# Mutating a minibinder against a bacterial 5'-deoxynucleotidase

Our target was a bacterial 5'-deoxynucleotidase, with this sequence: MDRIAEFLFEAMLLKRIHRTGYQFLGPGKESVAEHTFGVLCIAWTLAELSPHAKKGRLLAMCLFHDLPEARMGDLNAVQKQYVAANEKLAVEHMARGLPFGSDIQELIDEFNARETLEARLANDADQLAFLLDLKSLSDMGYAAPEKWAGHVKARLKTDAGISLAQSIEETEWDSWWLKIFIDSSGGLQ

The minibinder started out as: SSEKRKSGEIVKKRFMEKLGLSEEEAAEVVEEAKRIAVEKLGLEYDPSKDLDETVEEFGESPLIFFAYYTQALITALFRFRAERS

Every structure and outcome described here was computed with a structural model, so take them as likely predictions that no measurement has confirmed.

## R14S and Y69F

The first mutant combined R14S with Y69F, and it came out behind the starting design in the prediction. R14, in the binder's first helix, had rested against the target's E172 and formed a salt bridge with its D174. Serine, short and uncharged, only grazed D174. Position 69, in the fourth helix, brushed the target's M140 with either ring. The lost bridge seemed the likelier cause, although the binder's K18 found its own bridge to E172. The starting design remained the incumbent.

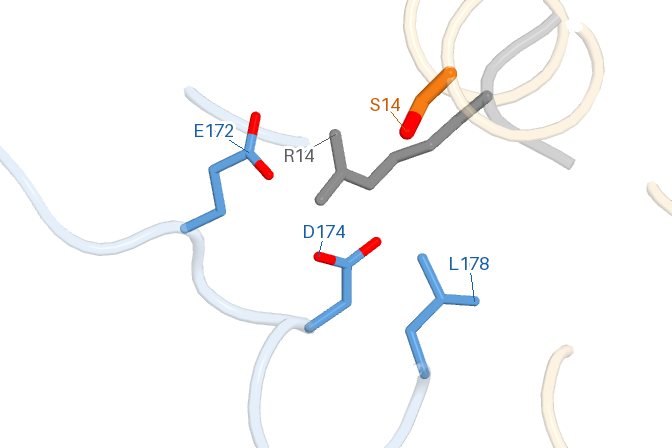
R14S near target residues E172, D174 and L178, with the old side chain gray, the new one orange and the target's residues blue. The close-ups each come from a single predicted structure, whose polar contacts are dashed; the text counts only contacts that most of the models share.

## A37V and F78R

Together, A37V and F78R were expected to enhance affinity, and this mutant became the incumbent. Position 37, in the second helix, had no lasting contact with the target before or after. Position 78, in the fourth helix, lay against the target's F181 as either phenylalanine or arginine. Arginine's flat, charged tip can sit well on an aromatic ring, but the contacts did not reveal which mutation helped.

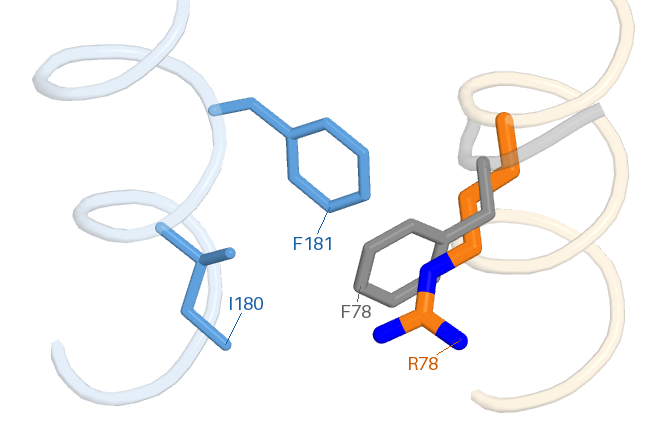
F78R beside the target's I180 and F181.

## F15Y and I64L

With F15Y and I64L, the design fell behind the incumbent in the prediction. F15, in the first helix, had nestled against the target's W177 and L178. Tyrosine kept L178 and hydrogen-bonded to the target's D174, but gave up W177. In the fourth helix, leucine lost the contact I64 had made with the target's K29. The new hydrogen bond apparently did not repay the lost packing, though either mutation could have been responsible.

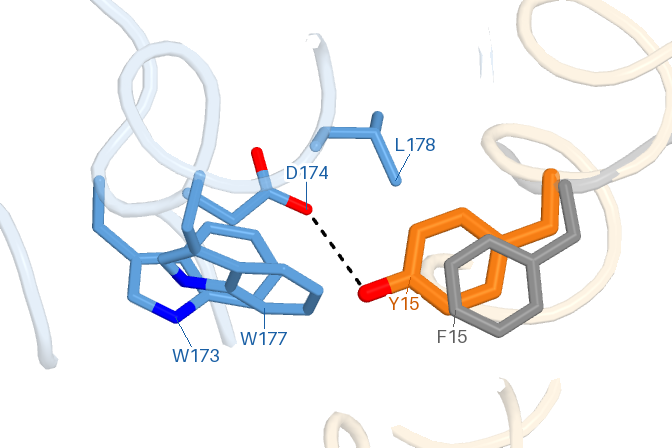
F15Y among target residues W173, D174, W177 and L178.

## S7T and R81Q

Pairing S7T with R81Q left predicted affinity about the same, so the incumbent stayed. In the first helix, threonine preserved serine's hydrogen bond to the backbone of the target's M140 and added packing there, while the binder's I10 and V11 lost theirs. In the fourth helix, glutamine gave up R81's hydrogen bond to the backbone of the target's F181. These changes may have been minor, or may have cancelled out.

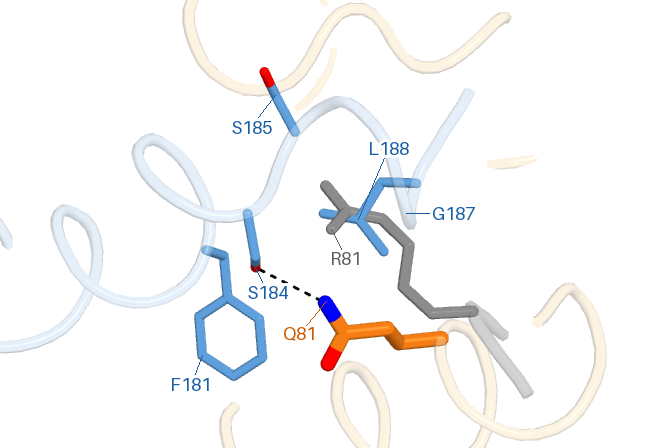
R81Q with the target's F181, S184, S185, G187 and L188.

## E60Y and P62V

Next came E60Y and P62V, a pair expected to reduce affinity. E60, in the loop before the fourth helix, had formed a salt bridge with the target's K29. Tyrosine removed that charge pairing and only skimmed the target's L25. Valine at 62 touched the same target residues as proline, L137 and Y142. That pointed toward the lost bridge, without ruling out a role for proline's rigid backbone.

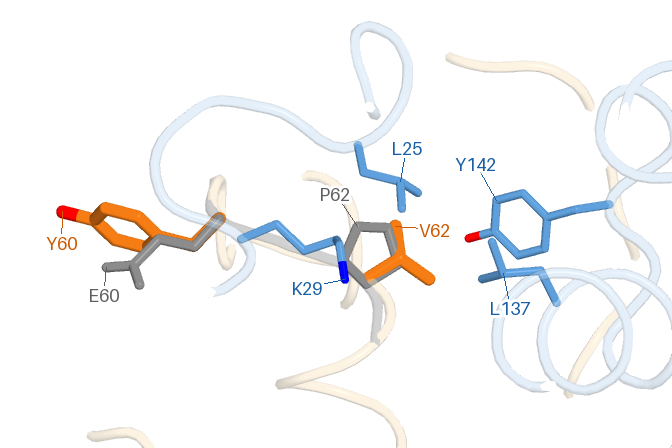
P62V and E60Y near L25, K29, L137 and Y142 of the target.

## R14M

On its own, R14M came out far behind in the prediction. Methionine still lay against the target's D174 and L178, and reached its W177 in place of E172, but it could not form arginine's salt bridge with D174. The binder's K18 bridged to both acidic residues without rescuing the mutant. Read alongside the serine mutant, this suggested that the acidic patch wanted a positive charge delivered from position 14 itself.

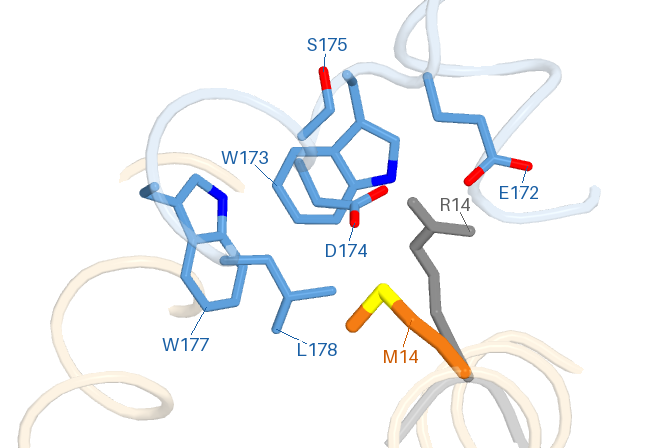
R14M facing the target's E172, W173, D174, S175, W177 and L178.

## L63W

The L63W mutation was expected to reduce affinity sharply. Leucine, early in the fourth helix, had fitted against the target's Y22, D133 and L137. Tryptophan kept only D133, and the binder's V11 also came away from the target's M140. A larger hydrophobic side chain therefore bought no extra packing, probably because the broad, rigid ring could not settle where leucine had.

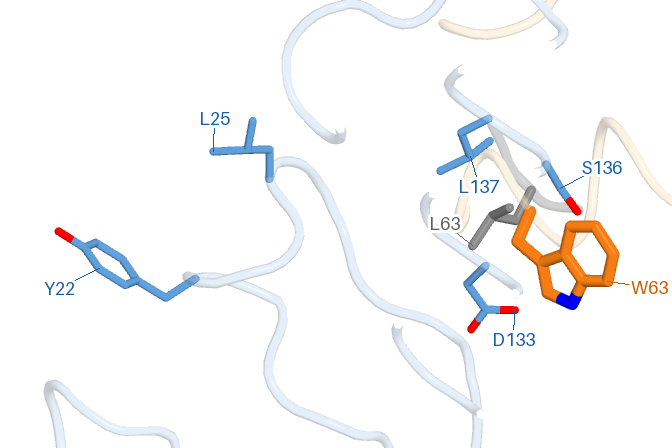
L63W with target residues Y22, L25, D133, S136 and L137.

## K6G and A76V

The mutant carrying K6G and A76V came out ahead in the prediction and took over as the incumbent. Neither position 6, in the opening loop, nor position 76, in the fourth helix, made a persistent contact with the target in either form. Elsewhere, the binder's R14 lost its packing against the target's L178, so the contacts did not explain the gain. Glycine might have eased the turn into the first helix, but that remained a guess.

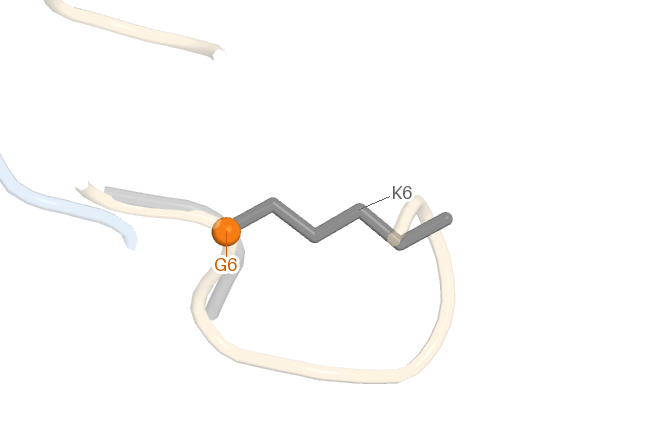
K6G, with no target residue near enough to be drawn.

## K4H and T70Y

Introducing K4H and T70Y put the design far behind the new incumbent in the prediction. In the fourth helix, T70 had touched the target's W177, whereas the bulkier tyrosine met its M140 and W173. In the opening loop, K4 had been free of the target, but histidine settled on the target's G141 and Y142. The binder's R5 lost those same partners, including its hydrogen bond to Y142. Both mutations seemed to replace established contacts, and their costs could not be separated.

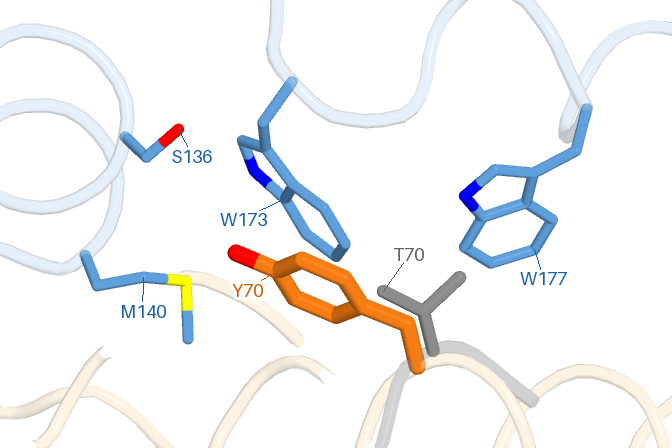
T70Y among the target's S136, M140, W173 and W177.

## I10V

For I10V, the prediction was a large drop in affinity. This first-helix position kept its contact with the target's M140 and even added G141. However, the binder's R5 again lost its hold on the target's G141 and Y142. New contacts, from the binder's R14 to the target's E172 and from the binder's V55 to Y142, did not compensate. Removing a single carbon may have shifted how the neighboring loop sat.

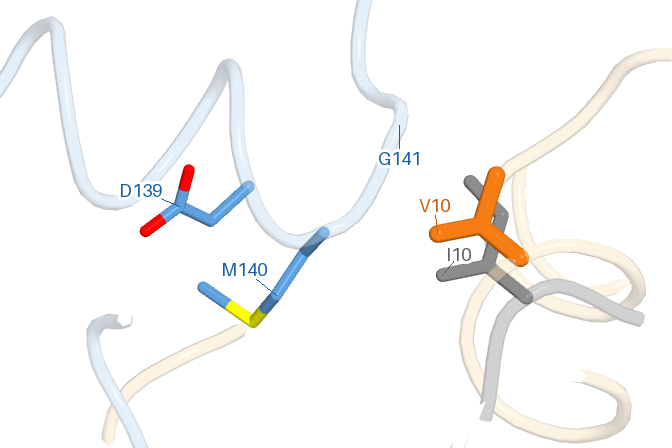
I10V next to target residues D139, M140 and G141.

## V55Y and R78N

V55Y with R78N also finished far behind in the prediction. In the third helix, valine had scarcely reached the target's Y142. Tyrosine pressed against it, while the binder's R5 lost Y142 and its I10 lost the target's M140. Asparagine at 78 still touched the target's F181, and the fourth helix gained some packing elsewhere. The new ring may have displaced R5, although shortening and neutralizing residue 78 could also have mattered.

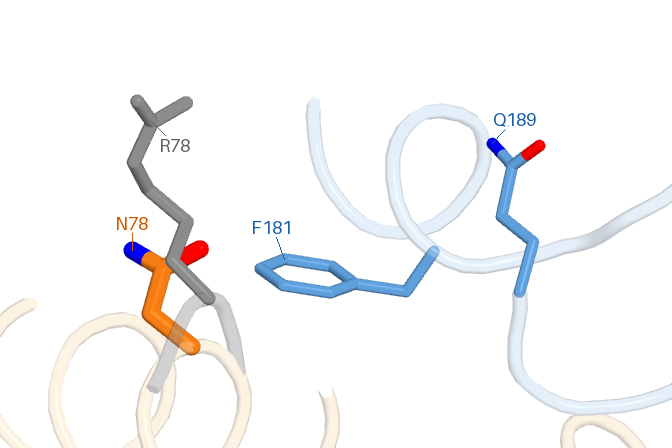
R78N with the target's F181 and Q189.

## E56D

The single mutation E56D was expected to enhance affinity, and it was carried forward into the incumbent. It shortened an acidic side chain in the third helix, where neither version stayed in contact with the target. The contacts offered no reason for the gain. The binder's R5 actually lost its hydrogen bond to the target's Y142 while keeping its packing, which suggested that this bond was dispensable.

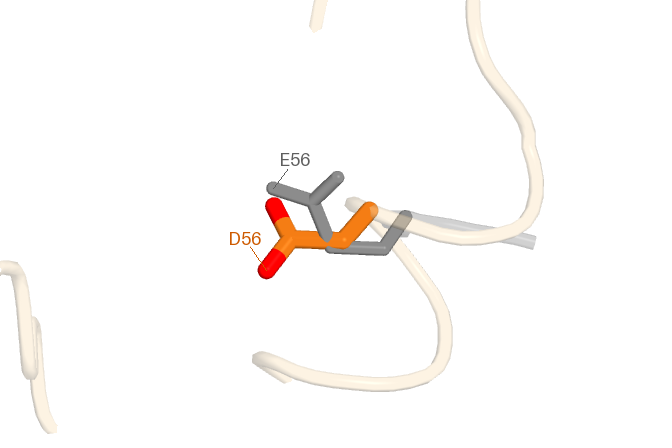
E56D, with no target residue close enough to appear.

## R81Q

Tried alone, R81Q came out about level in the prediction and was not kept. In this incumbent, R81 leaned on the target's F181 from the end of the fourth helix. Glutamine only brushed the target's I180 and F181, while the binder's R84 gained a hydrogen bond to the backbone of the target's L188. As in the earlier pairing with S7T, arginine did not appear essential here.

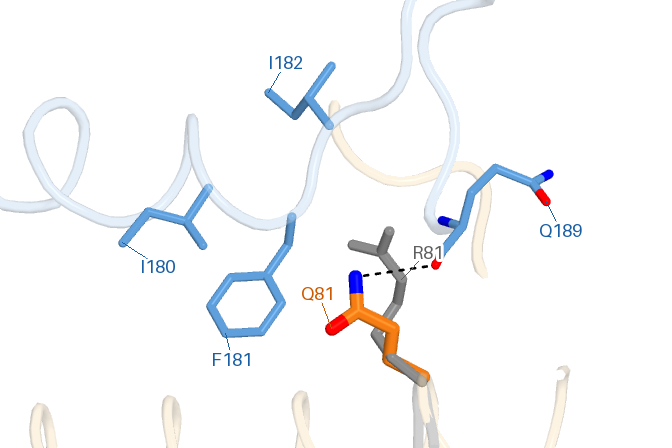
R81Q near I180, F181, I182 and Q189 of the target.

## E60D and P62T

Affinity was expected to fall when E60D and P62T were made together. Aspartate kept the loop's contact with the target's K29 and formed a salt bridge that glutamate lacked in this incumbent. Threonine, like proline, met the target's L137 and Y142, so the contacts left the loss unexplained. Both mutants that replaced P62 had fallen behind, hinting that proline helped shape the start of the fourth helix, though both also changed position 60.

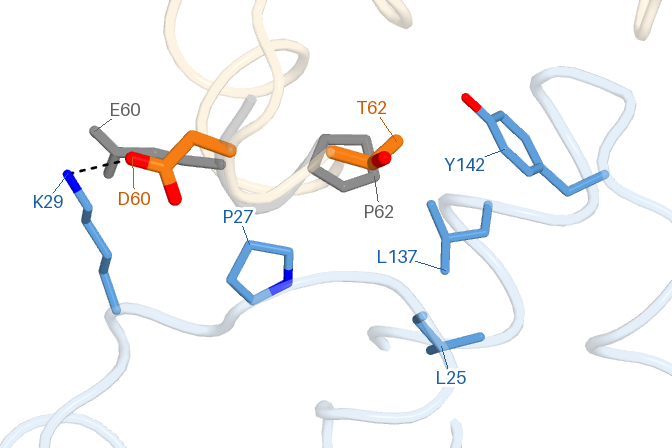
P62T and E60D with target residues L25, P27, K29, L137 and Y142.

## F66G and R81K

The combination of F66G and R81K trailed the incumbent by a wide margin in the prediction. From the fourth helix, F66 had spanned the target's L137, M140 and Y142. Glycine, having no side chain, hardly reached M140, and the binder's S7, V11 and F15 lost packing too. Lysine at 81 left the target's F181 and just grazed its I180. Since position 81 had tolerated glutamine, removing the ring from a hydrophobic patch was probably the main cost.

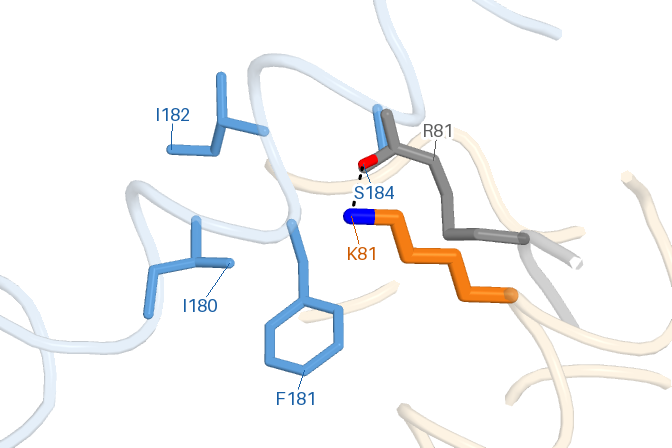
R81K beside the target's I180, F181, I182 and S184.

## R5K and F66L

R5K and F66L were together expected to reduce affinity. In the opening loop, lysine preserved arginine's contacts with the target's G141 and Y142. Leucine at 66 retained the target's M140 but no longer reached its L137 or Y142. Neither mutation was tested alone, but the pattern agreed with the glycine mutant: covering this patch seemed to take phenylalanine's breadth as well as its hydrophobicity.

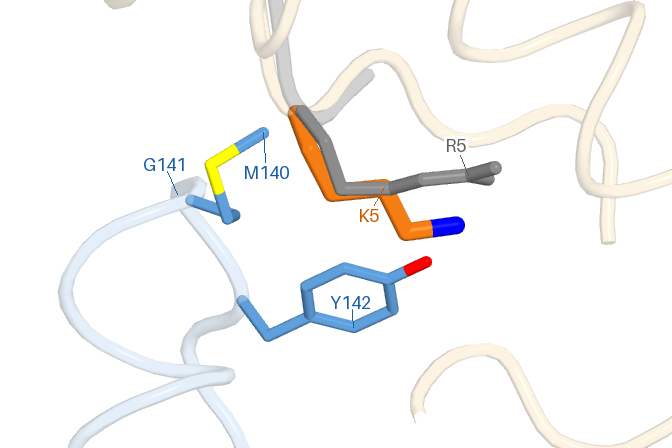
R5K alongside target residues M140, G141 and Y142.

## V55F and S61T

With V55F and S61T, the mutant landed far behind in the prediction, and the incumbent stood. Phenylalanine at 55 made only glancing contact with the target's Y142, as valine had. In the loop, S61 had skimmed the target's P27, whereas threonine rested on its G28. These modest changes did not account for so large a loss, although both mutants with a ring at 55 had now fared poorly.

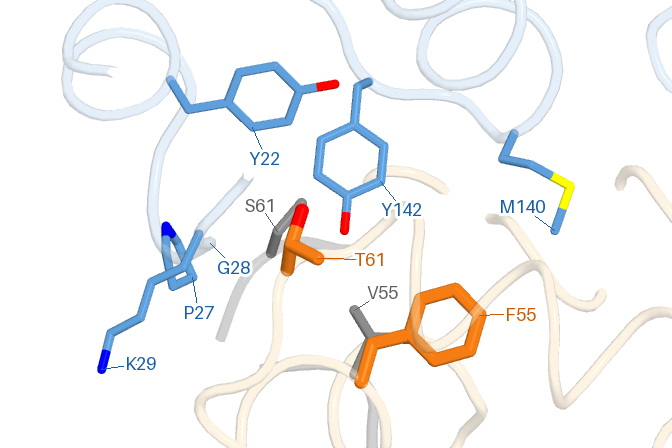
S61T and V55F with the target's Y22, P27, G28, K29, M140 and Y142.

## K6G, A37V, E56D, A76V and F78R together

The best design carried K6G, A37V, E56D, A76V and F78R. It came out far ahead of the start in the prediction, with a confidently modelled interface.

Its sequence was: SSEKRGSGEIVKKRFMEKLGLSEEEAAEVVEEAKRIVVEKLGLEYDPSKDLDETVDEFGESPLIFFAYYTQALITVLRRFRAERS

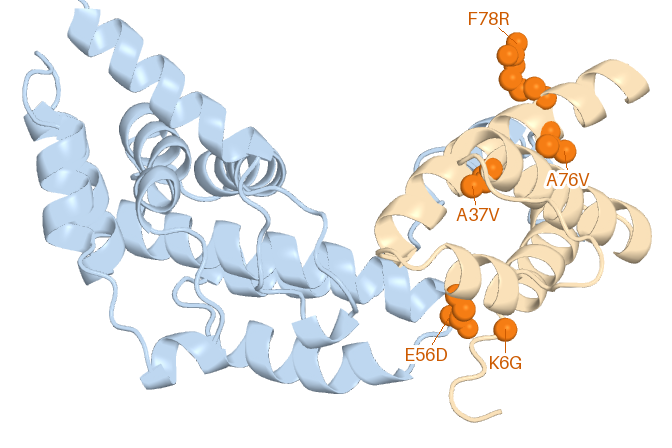
The whole final complex, with the target pale blue, the binder pale orange and the side chains that differ from the start as orange spheres.

So what did this target want from a binder? The predictions favored hydrophobic cover for two patches. Around the target's L137, M140 and Y142, that meant the binder's broad F66 ring, leucine at 63, isoleucine at 10 and probably proline at 62. The binder's V11 and S7 also met M140, with S7 hydrogen-bonding to its backbone, and the long R5 side chain lay across the target's G141 and Y142. Around the target's W177, L178 and F181, the cover came from the binder's F15, L19, L73, I74 and L77, with a small T70 alongside and R78 against F181.

The predictions also favored a positive arginine at binder position 14, facing the target's D174, and more tentatively an acidic residue at binder position 60, near the target's K29. They disfavored neutralizing position 14, trimming 10 and putting tryptophan at 63. On the weaker evidence of paired mutations, they also argued against shrinking 66 or placing rings at 55 and 70. Of the retained mutations, only F78R touched the target, so the predictions favored preserving the central contacts and varying the positions around them.